Designing a nanobody against a DUF4177 domain-containing protein

The starting design is a nanobody that lays its CDR3 loop across a DUF4177 domain-containing protein from Chloroflexota, with its framework and CDR2 resting against a neighbouring stretch. None of these binders has been made or tested, and all structures and outcomes are predictions.

Target sequence: MTKWEYMYAKAYKEKIEEINGKDVGVFKPQGFLGGIMEGQPEVSEFLEKSGQDGWEVVGICPASEGASYWRLILKRPIS

Starting nanobody: QVQLVESGGGSVQAGGSLRLSCAASGVTSSILNMGWFRQAPGKQREFVAAIKRKDGITYYADSVKGRFTITRDNAKNTMYLQMDSLKPEDTAVYYCNAYALFEAGFVLNYWGQGTQVTVSS

Structure prediction before any mutation:
């Protein structure tokens, strides 16, 4: 009996913004007024790297946040 | 993957001091950076201080430089924020933040639940 683990991603257009409900990227502080989020991958890069780790996309759907937001659901077997 | 728990918040009069703690658990070897943000009612969350895990380099918002000191204890996976010379404008919910590696080399942000700091005149 195969058991599965799942990964949930949220994208805006072609960029992955969240994985498993967590913001993707690194906040780089730049003085008093804040900083920059860096390191959000393109969807294509996310899929390629995740696939190398055994993840398979099993669903996509539009997100209710508005135009151009969408979600991906991936799974892989747990040994 | 990573859980963060803040402590040390409370009420103090202007000019006083508090020390916040943030304990990390889970896959803590994946943590790259830890820091503090704060949010006052009706305002946006703002950066306070950060410390890099590898080399210990620290960063501070201009509004807290010279008054706040961020340190860490890698053996306990705990970060501290020493807050001295506190002012009423420091009143906020303080959030611990960490950036950590996830599978495939992605970096994810983790947040604690927040701890209230109130500085009265």
């Amino acid at each position: 009996m195969t058991k599965w683990e799942y990964m949930y991603a949220k994208a805006y257009k072609e960029k992955i913004e969240e994985i498993n409900g967590k913001d993707v990227g690194v906040f780089k502080p730049q003085g008093f007024l804040g900083g920059i989020m860096e390191g959000q991958p393109e969807v294509s890069e996310f899929l390629e790297k995740s696939g190398q780790d055994g993840w398979e996309v099993v669903g996509i759907c539009p997100a209710s946040e508005g135009a151009s937001y969408w979600r991906l659901i991936l799974k892989r077997p747990i040994s | 993957q990573v859980q963060l728990v803040e402590s040390g918040g409370g009420s103090v009069q202007a000019g006083g001091s508090l020390r916040l703690s943030c304990a990390a658990s889970g896959v803590t070897s994946s943590i790259l950076n830890m820091g503090w943000f704060r949010q006052a009612p009706g305002k946006q969350r703002e950066f306070v201080a950060a410390i890099k895990r590898k080399d210990g380099i620290t960063y501070y918002a201009d509004s807290v430089k010279g008054r706040f000191t961020i340190t860490r204890d890698n053996a306990k996976n705990t970060m501290y924020l020493q807050m001295d010379s506190l002012k009423p404008e420091d009143t906020a919910v303080y959030y611990c933040n960490a950036y950590a590696l996830f599978e495939a080399g992605f970096v994810l942000n983790y947040w604690g639940q927040g701890t209230q700091v109130t500085v009265s005149s």

Numbering is sequential along each chain and follows no antibody scheme. Binder F102 lies against target M7 and I19, while binder A104 and F106 face the target helix carrying F46, K49 and D53. Binder residues 107 to 110 run alongside target residues 22 to 26, pairing backbone to backbone in two places. Binder F37, F47, Y59 and Y99 gather around target V26, F27 and P29.

Problem. Binder F102 contacts target M7 and I19, and binder Y110 leans on target K22. What does F102N/Y110P do?

Solution. The modelled interface deteriorates sharply, and no reliable pose emerges. Asparagine probably gives up a hydrophobic contact, and proline may distort the neighbouring backbone pairing, but their effects cannot be separated.

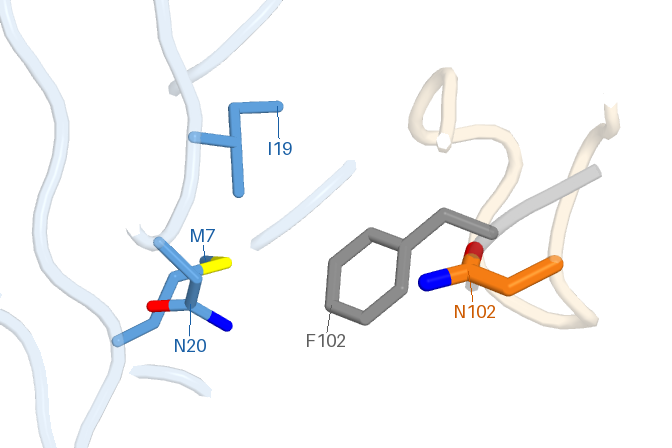
F102N is laid onto the earlier pose near target M7, I19 and N20, with the old side chain gray, the new one orange and target residues blue. Here and below, any dashes link polar atoms that lie close in one sampled model; some don't hold up in repeat predictions, and the text doesn't count them.

Problem. Binder N109 rests on target D23 and hydrogen-bonds to the backbone of D23 and G25. How does N109Q, one methylene longer, fare?

Solution. It is predicted to bind more tightly and becomes the running best. Q109 keeps the backbone pairing with D23 and reaches target M37, which may explain the gain. The pose also shifts: binder F37 and F47 let go, binder L32 and L101 meet target F27, and binder Y59 meets target L33.

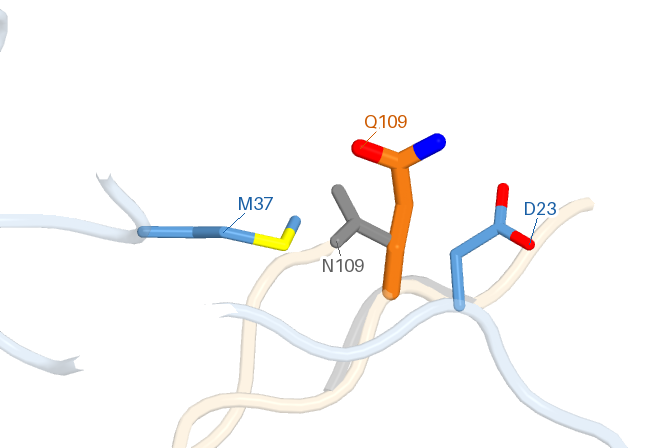
N109Q is shown with target D23 and M37, the old binder laid onto the new pose.

Problem. Binder F106 now sits among target V24, P41, F46 and K49. Binder V107 pairs with the backbone of target G25 and touches F27 and M37. What follows from F106N/V107F?

Solution. Predicted binding is far weaker, and the variant cannot be placed with confidence. A polar amide seems ill suited to the largely hydrophobic site of F106, though the added bulk at 107 could also contribute.

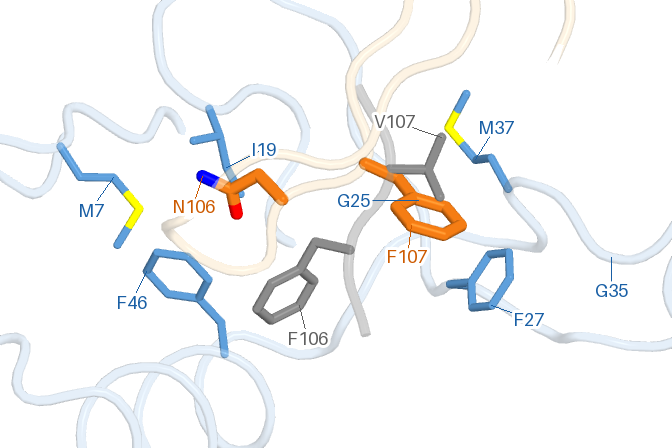
F106N/V107F is overlaid on the earlier pose among target I19, G25, F27, M37 and F46.

Problem. What if the ring facing target V24, P41, F46 and K49 gives way to another hydrophobic side chain, through F106L alone?

Solution. This is also expected to hurt badly, and again there is no dependable pose. Hydrophobicity alone appears insufficient, and the site probably needs the size and flat face of phenylalanine.

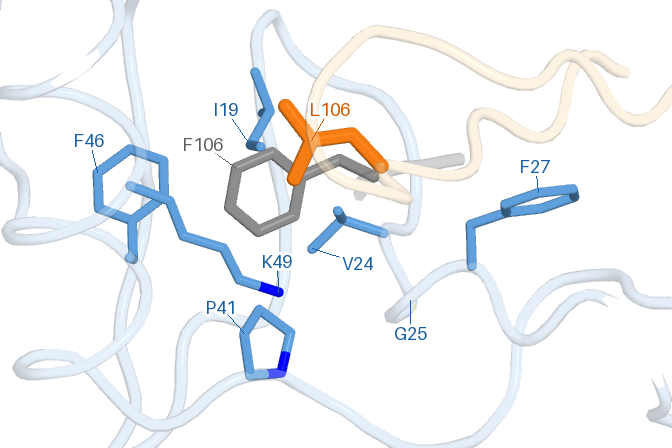
F106L is placed on the earlier pose beside target V24, P41, F46 and K49.

Problem. Binder Y99 lies against target I36 and M37, and binder Y110 against target K22. Which way does Y99D/Y110I go?

Solution. The variant is predicted to bind more weakly. I110 still meets K22, but D99 only grazes target G25, V26 and F27, and the pose shifts back toward the initial framework contacts. Aspartate may be too short to fill this space, although neither mutation is isolated here.

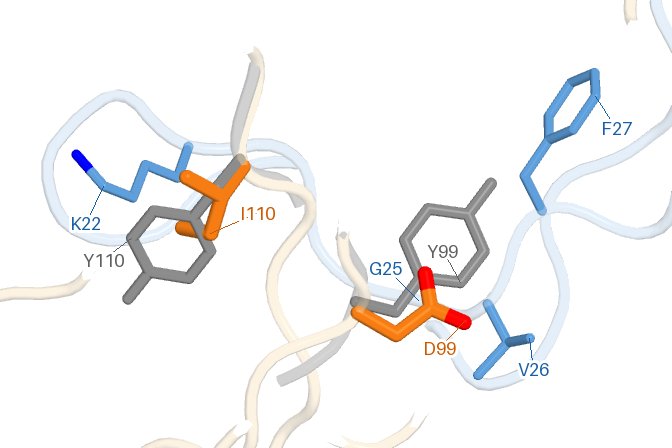
Y99D/Y110I appears with target K22, G25, V26 and F27, the old binder superposed on the new pose.

Problem. Binder Y59 touches target L33, and binder G105 makes a backbone hydrogen bond with target F27. What happens when both grow, in Y59W/G105F?

Solution. The modelled interface deteriorates. W59 adds target G34, while F105 keeps the backbone bond and adds target K49. These contacts do not explain the loss; perhaps the loop needs the flexibility of glycine.

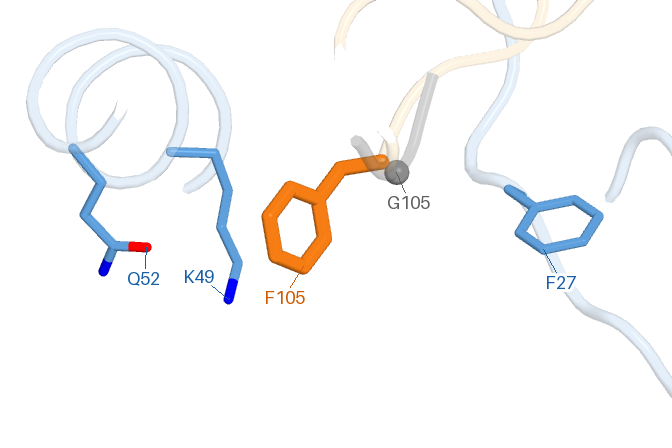
G105F is shown near target F27, K49 and Q52.

Problem. Binder R53, in CDR2, has no persistent contact with the target, while binder Y99 rests on target I36 and M37. What about R53L/Y99E?

Solution. The pair is expected to help, and it joins N109Q in the running best. L53 also lacks a lasting contact, but E99 lies on target V26 and hydrogen-bonds to the backbone of target F27. The pose shifts, returning binder F37 and F47 to target F27, and F47 to P29, as binder L32 and L101 leave F27 and Y59 leaves target L33. Glutamate plausibly has the reach both to pack and to accept a hydrogen bond, though the credit cannot be assigned to either mutation alone.

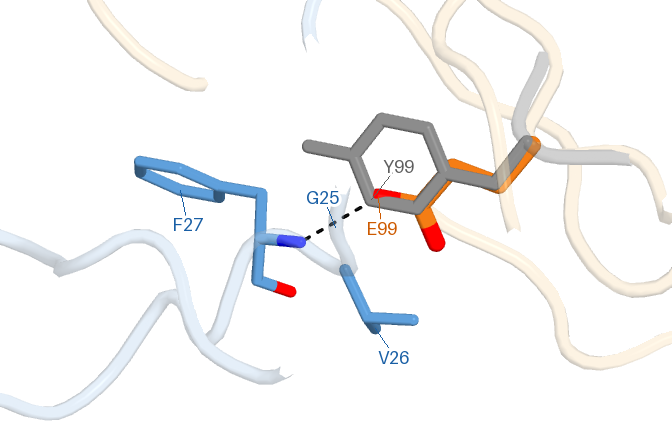
Y99E is drawn with target G25, V26 and F27, the old binder laid onto the new pose.

Problem. Binder E103 touches target W55 and forms a salt bridge with R76, but sits near the like-charged D53. Binder F106 contacts target I19, P41, F46 and K49. What is the net effect of E103A/F106A?

Solution. Predicted binding weakens. A103 merely brushes target D53 and W55, and A106 brushes I19 and V24, although binder A104 gains target F46. Losing the ring and the salt bridge probably outweighs any relief from repulsion.

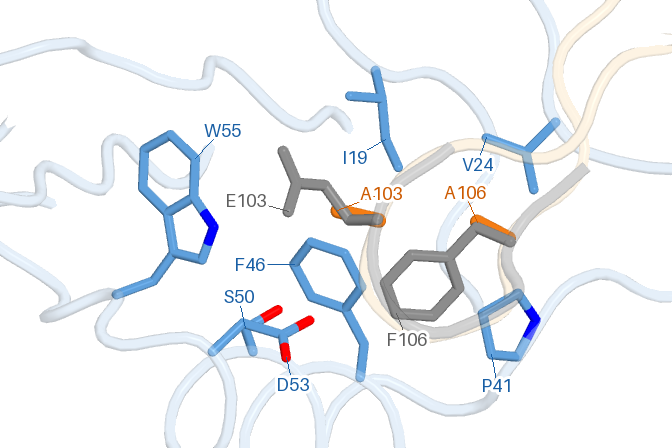
E103A/F106A is shown among target I19, V24, P41, F46, D53 and W55.

Problem. Binder A104 hydrogen-bonds through its backbone to target D53. How does the helix receive A104W?

Solution. The modelled interface improves, and A104W is carried into the running best. W104 spreads over target M7, F46, K49, S50, D53 and W55. The broad indole likely covers surface that a methyl group leaves open, enough to offset the loss of two contacts, binder E103 with target R76 and binder L108 with target I19.

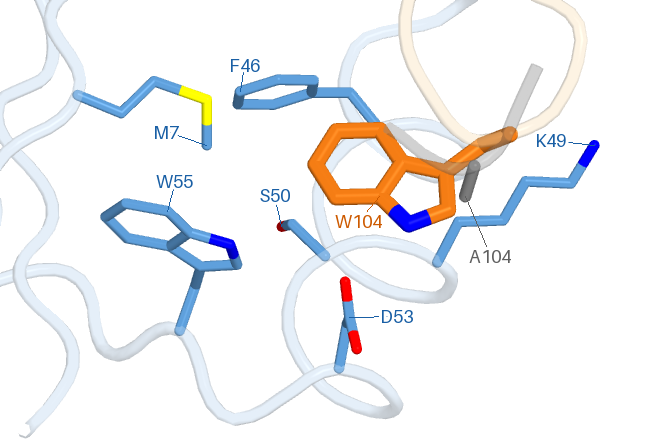
A104W is shown with target M7, F46, K49, S50, D53 and W55.

Problem. Binder E99 touches target V26 and bonds to the backbone of F27. What comes of E99D, which keeps the charge on a shorter chain?

Solution. It is predicted to bind far more weakly. D99 retains V26 and forms a salt bridge with target K28, but the backbone bond disappears. The pose shifts, and binder F47, Y59 and V107 lose target F27, P29 and G25, respectively. Reaching the backbone seems to matter more than pairing charges.

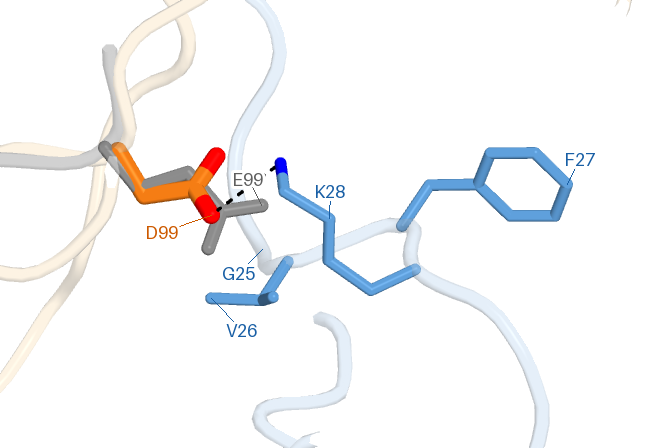
E99D is drawn beside target G25, V26, F27 and K28.

Problem. Binder L108 nestles against target K22 and V24. Does its isomer, in L108I, make a difference?

Solution. The mutation is expected to hurt. I108 touches the same residues, so the contacts offer no explanation. Branching closer to the backbone may fit this stretch less well.

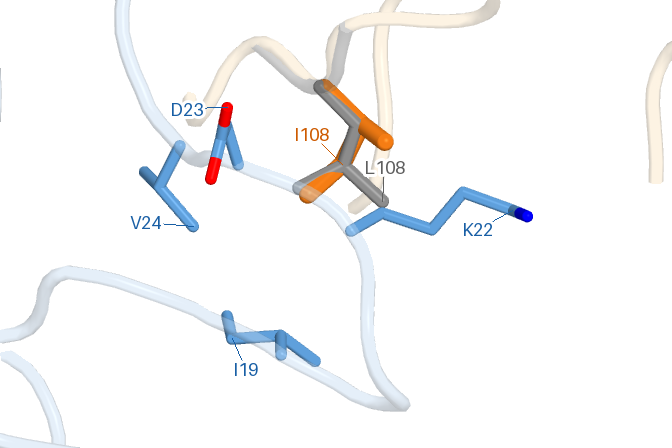
L108I appears with target I19, K22, D23 and V24.

Problem. Binder Y110 lies along target K22. How does Y110S compare?

Solution. Here the modelled interface deteriorates. S110 hydrogen-bonds to K22 in place of the packing. A polar bond that competes with water is probably worth less than a ring against the hydrocarbon stem of lysine.

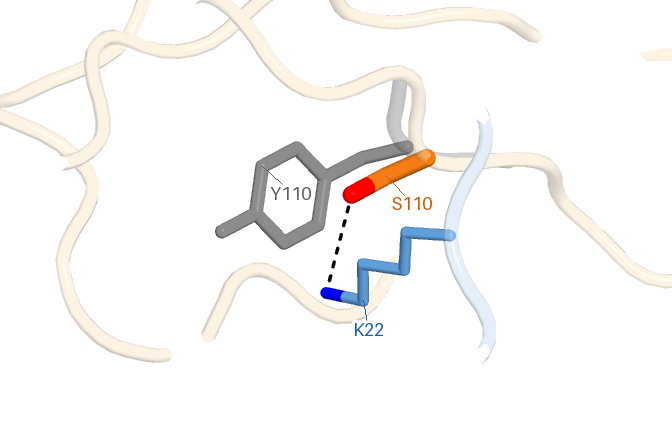
Y110S is shown next to target K22.

Problem. Binder Y59 rests on target P29. What does Y59F change by removing the hydroxyl?

Solution. Predicted binding is essentially unchanged, and the running best keeps tyrosine. F59 sits on P29 as well, suggesting that the ring does the work.

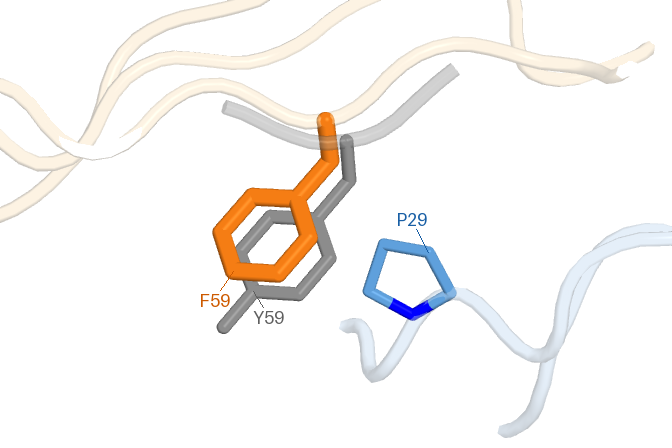
Y59F is drawn with target P29.

Problem. Binder N33, in CDR1, only skims target V26. What is the effect of N33V?

Solution. Weaker binding is predicted. V33 makes no consistent target contact, and binder F47 loses target P29. N33 may act indirectly, helping to position the surface around it.

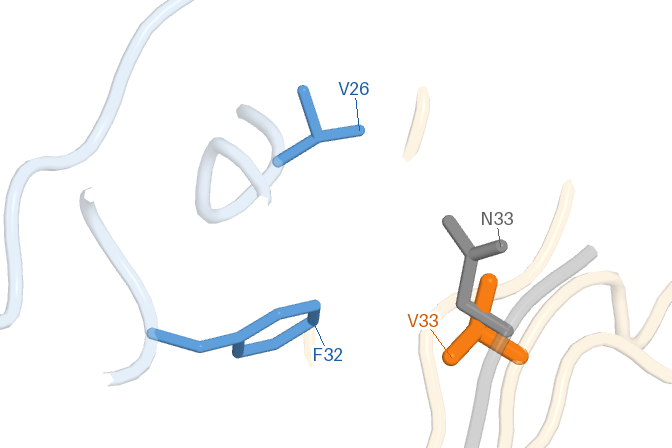
N33V is shown near target V26 and F32.

Problem. Binder W104 covers target M7, F46, K49, S50, D53 and W55, a mix of polar and nonpolar residues. How does W104S do there?

Solution. The modelled interface deteriorates. S104 touches K49 and hydrogen-bonds to its backbone and to D53. Binder E103 bonds with target W55 and R76, and binder L108 regains target I19. Even together, these apparently fail to replace the surface that tryptophan buries.

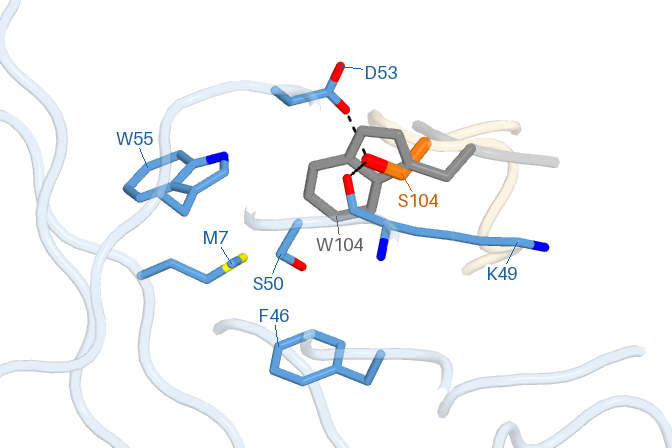
W104S appears among target M7, F46, K49, S50, D53 and W55.

Problem. Binder Q109 now bonds to the backbone of target D23 and G25 and touches D23 and M37. With the surroundings altered, what does the reversion Q109N do?

Solution. It is expected to hurt, so glutamine stays. N109 bonds to D23 and G25, and binder L108 recovers target I19, but the M37 contact is gone. Both directions of this swap suggest that reaching M37 is useful.

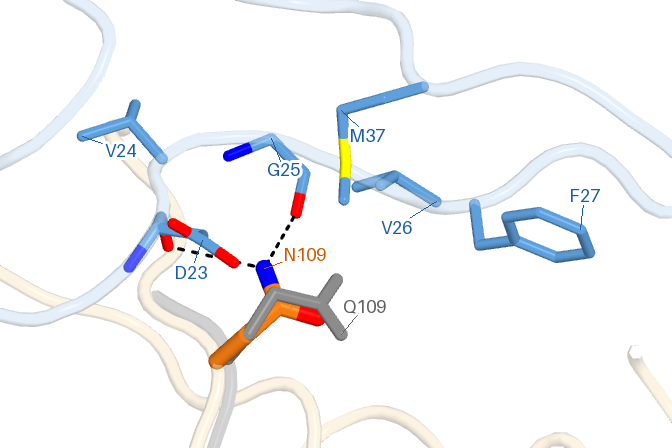
Q109N is shown with target D23, V24, G25, V26, F27 and M37.

The overall best design is R53L/Y99E/A104W/N109Q. It is predicted to bind far more tightly than the starting nanobody, and its interface is modelled with confidence.

Final nanobody: QVQLVESGGGSVQAGGSLRLSCAASGVTSSILNMGWFRQAPGKQREFVAAIKLKDGITYYADSVKGRFTITRDNAKNTMYLQMDSLKPEDTAVYYCNAEALFEWGFVLQYWGQGTQVTVSS

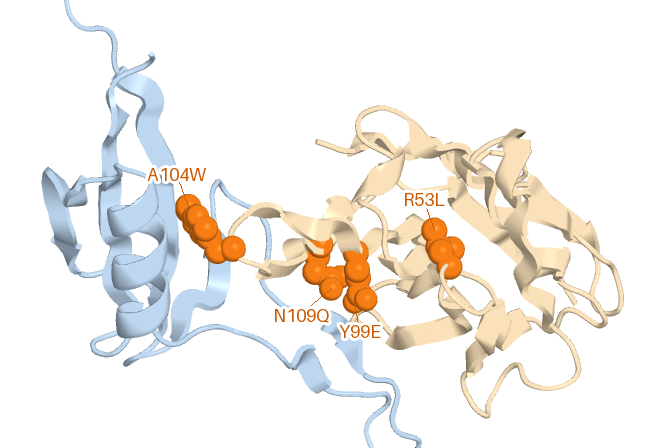
The final complex shows the target in pale blue and the binder in pale orange, with the side chains of R53L/Y99E/A104W/N109Q as orange spheres.

What, then, does this target want from a binder? The predictions favor large aromatic side chains in CDR3: W104 across the target helix and nearby M7 and W55, and F106 against target P41, F46 and K49. Binder F102 on target M7 and I19 probably belongs with them, though it is never changed alone. Along the paired backbones, where binder V107 bonds to target G25, they favor leucine at 108, a glutamine at 109 long enough to reach target M37, and tyrosine at 110 against target K22.

They also favor glutamate at binder position 99, reaching the backbone of target F27, with binder F37, F47 and either tyrosine or phenylalanine at 59 covering target F27 and P29. The separate worth of binder L53 is unknown. The predictions argue against shortening binder E99 or Q109, shrinking the rings at 104, 106 or 110, and introducing isoleucine at 108 or valine at 33. In these models, a new hydrogen bond or salt bridge does not repay the loss of good packing.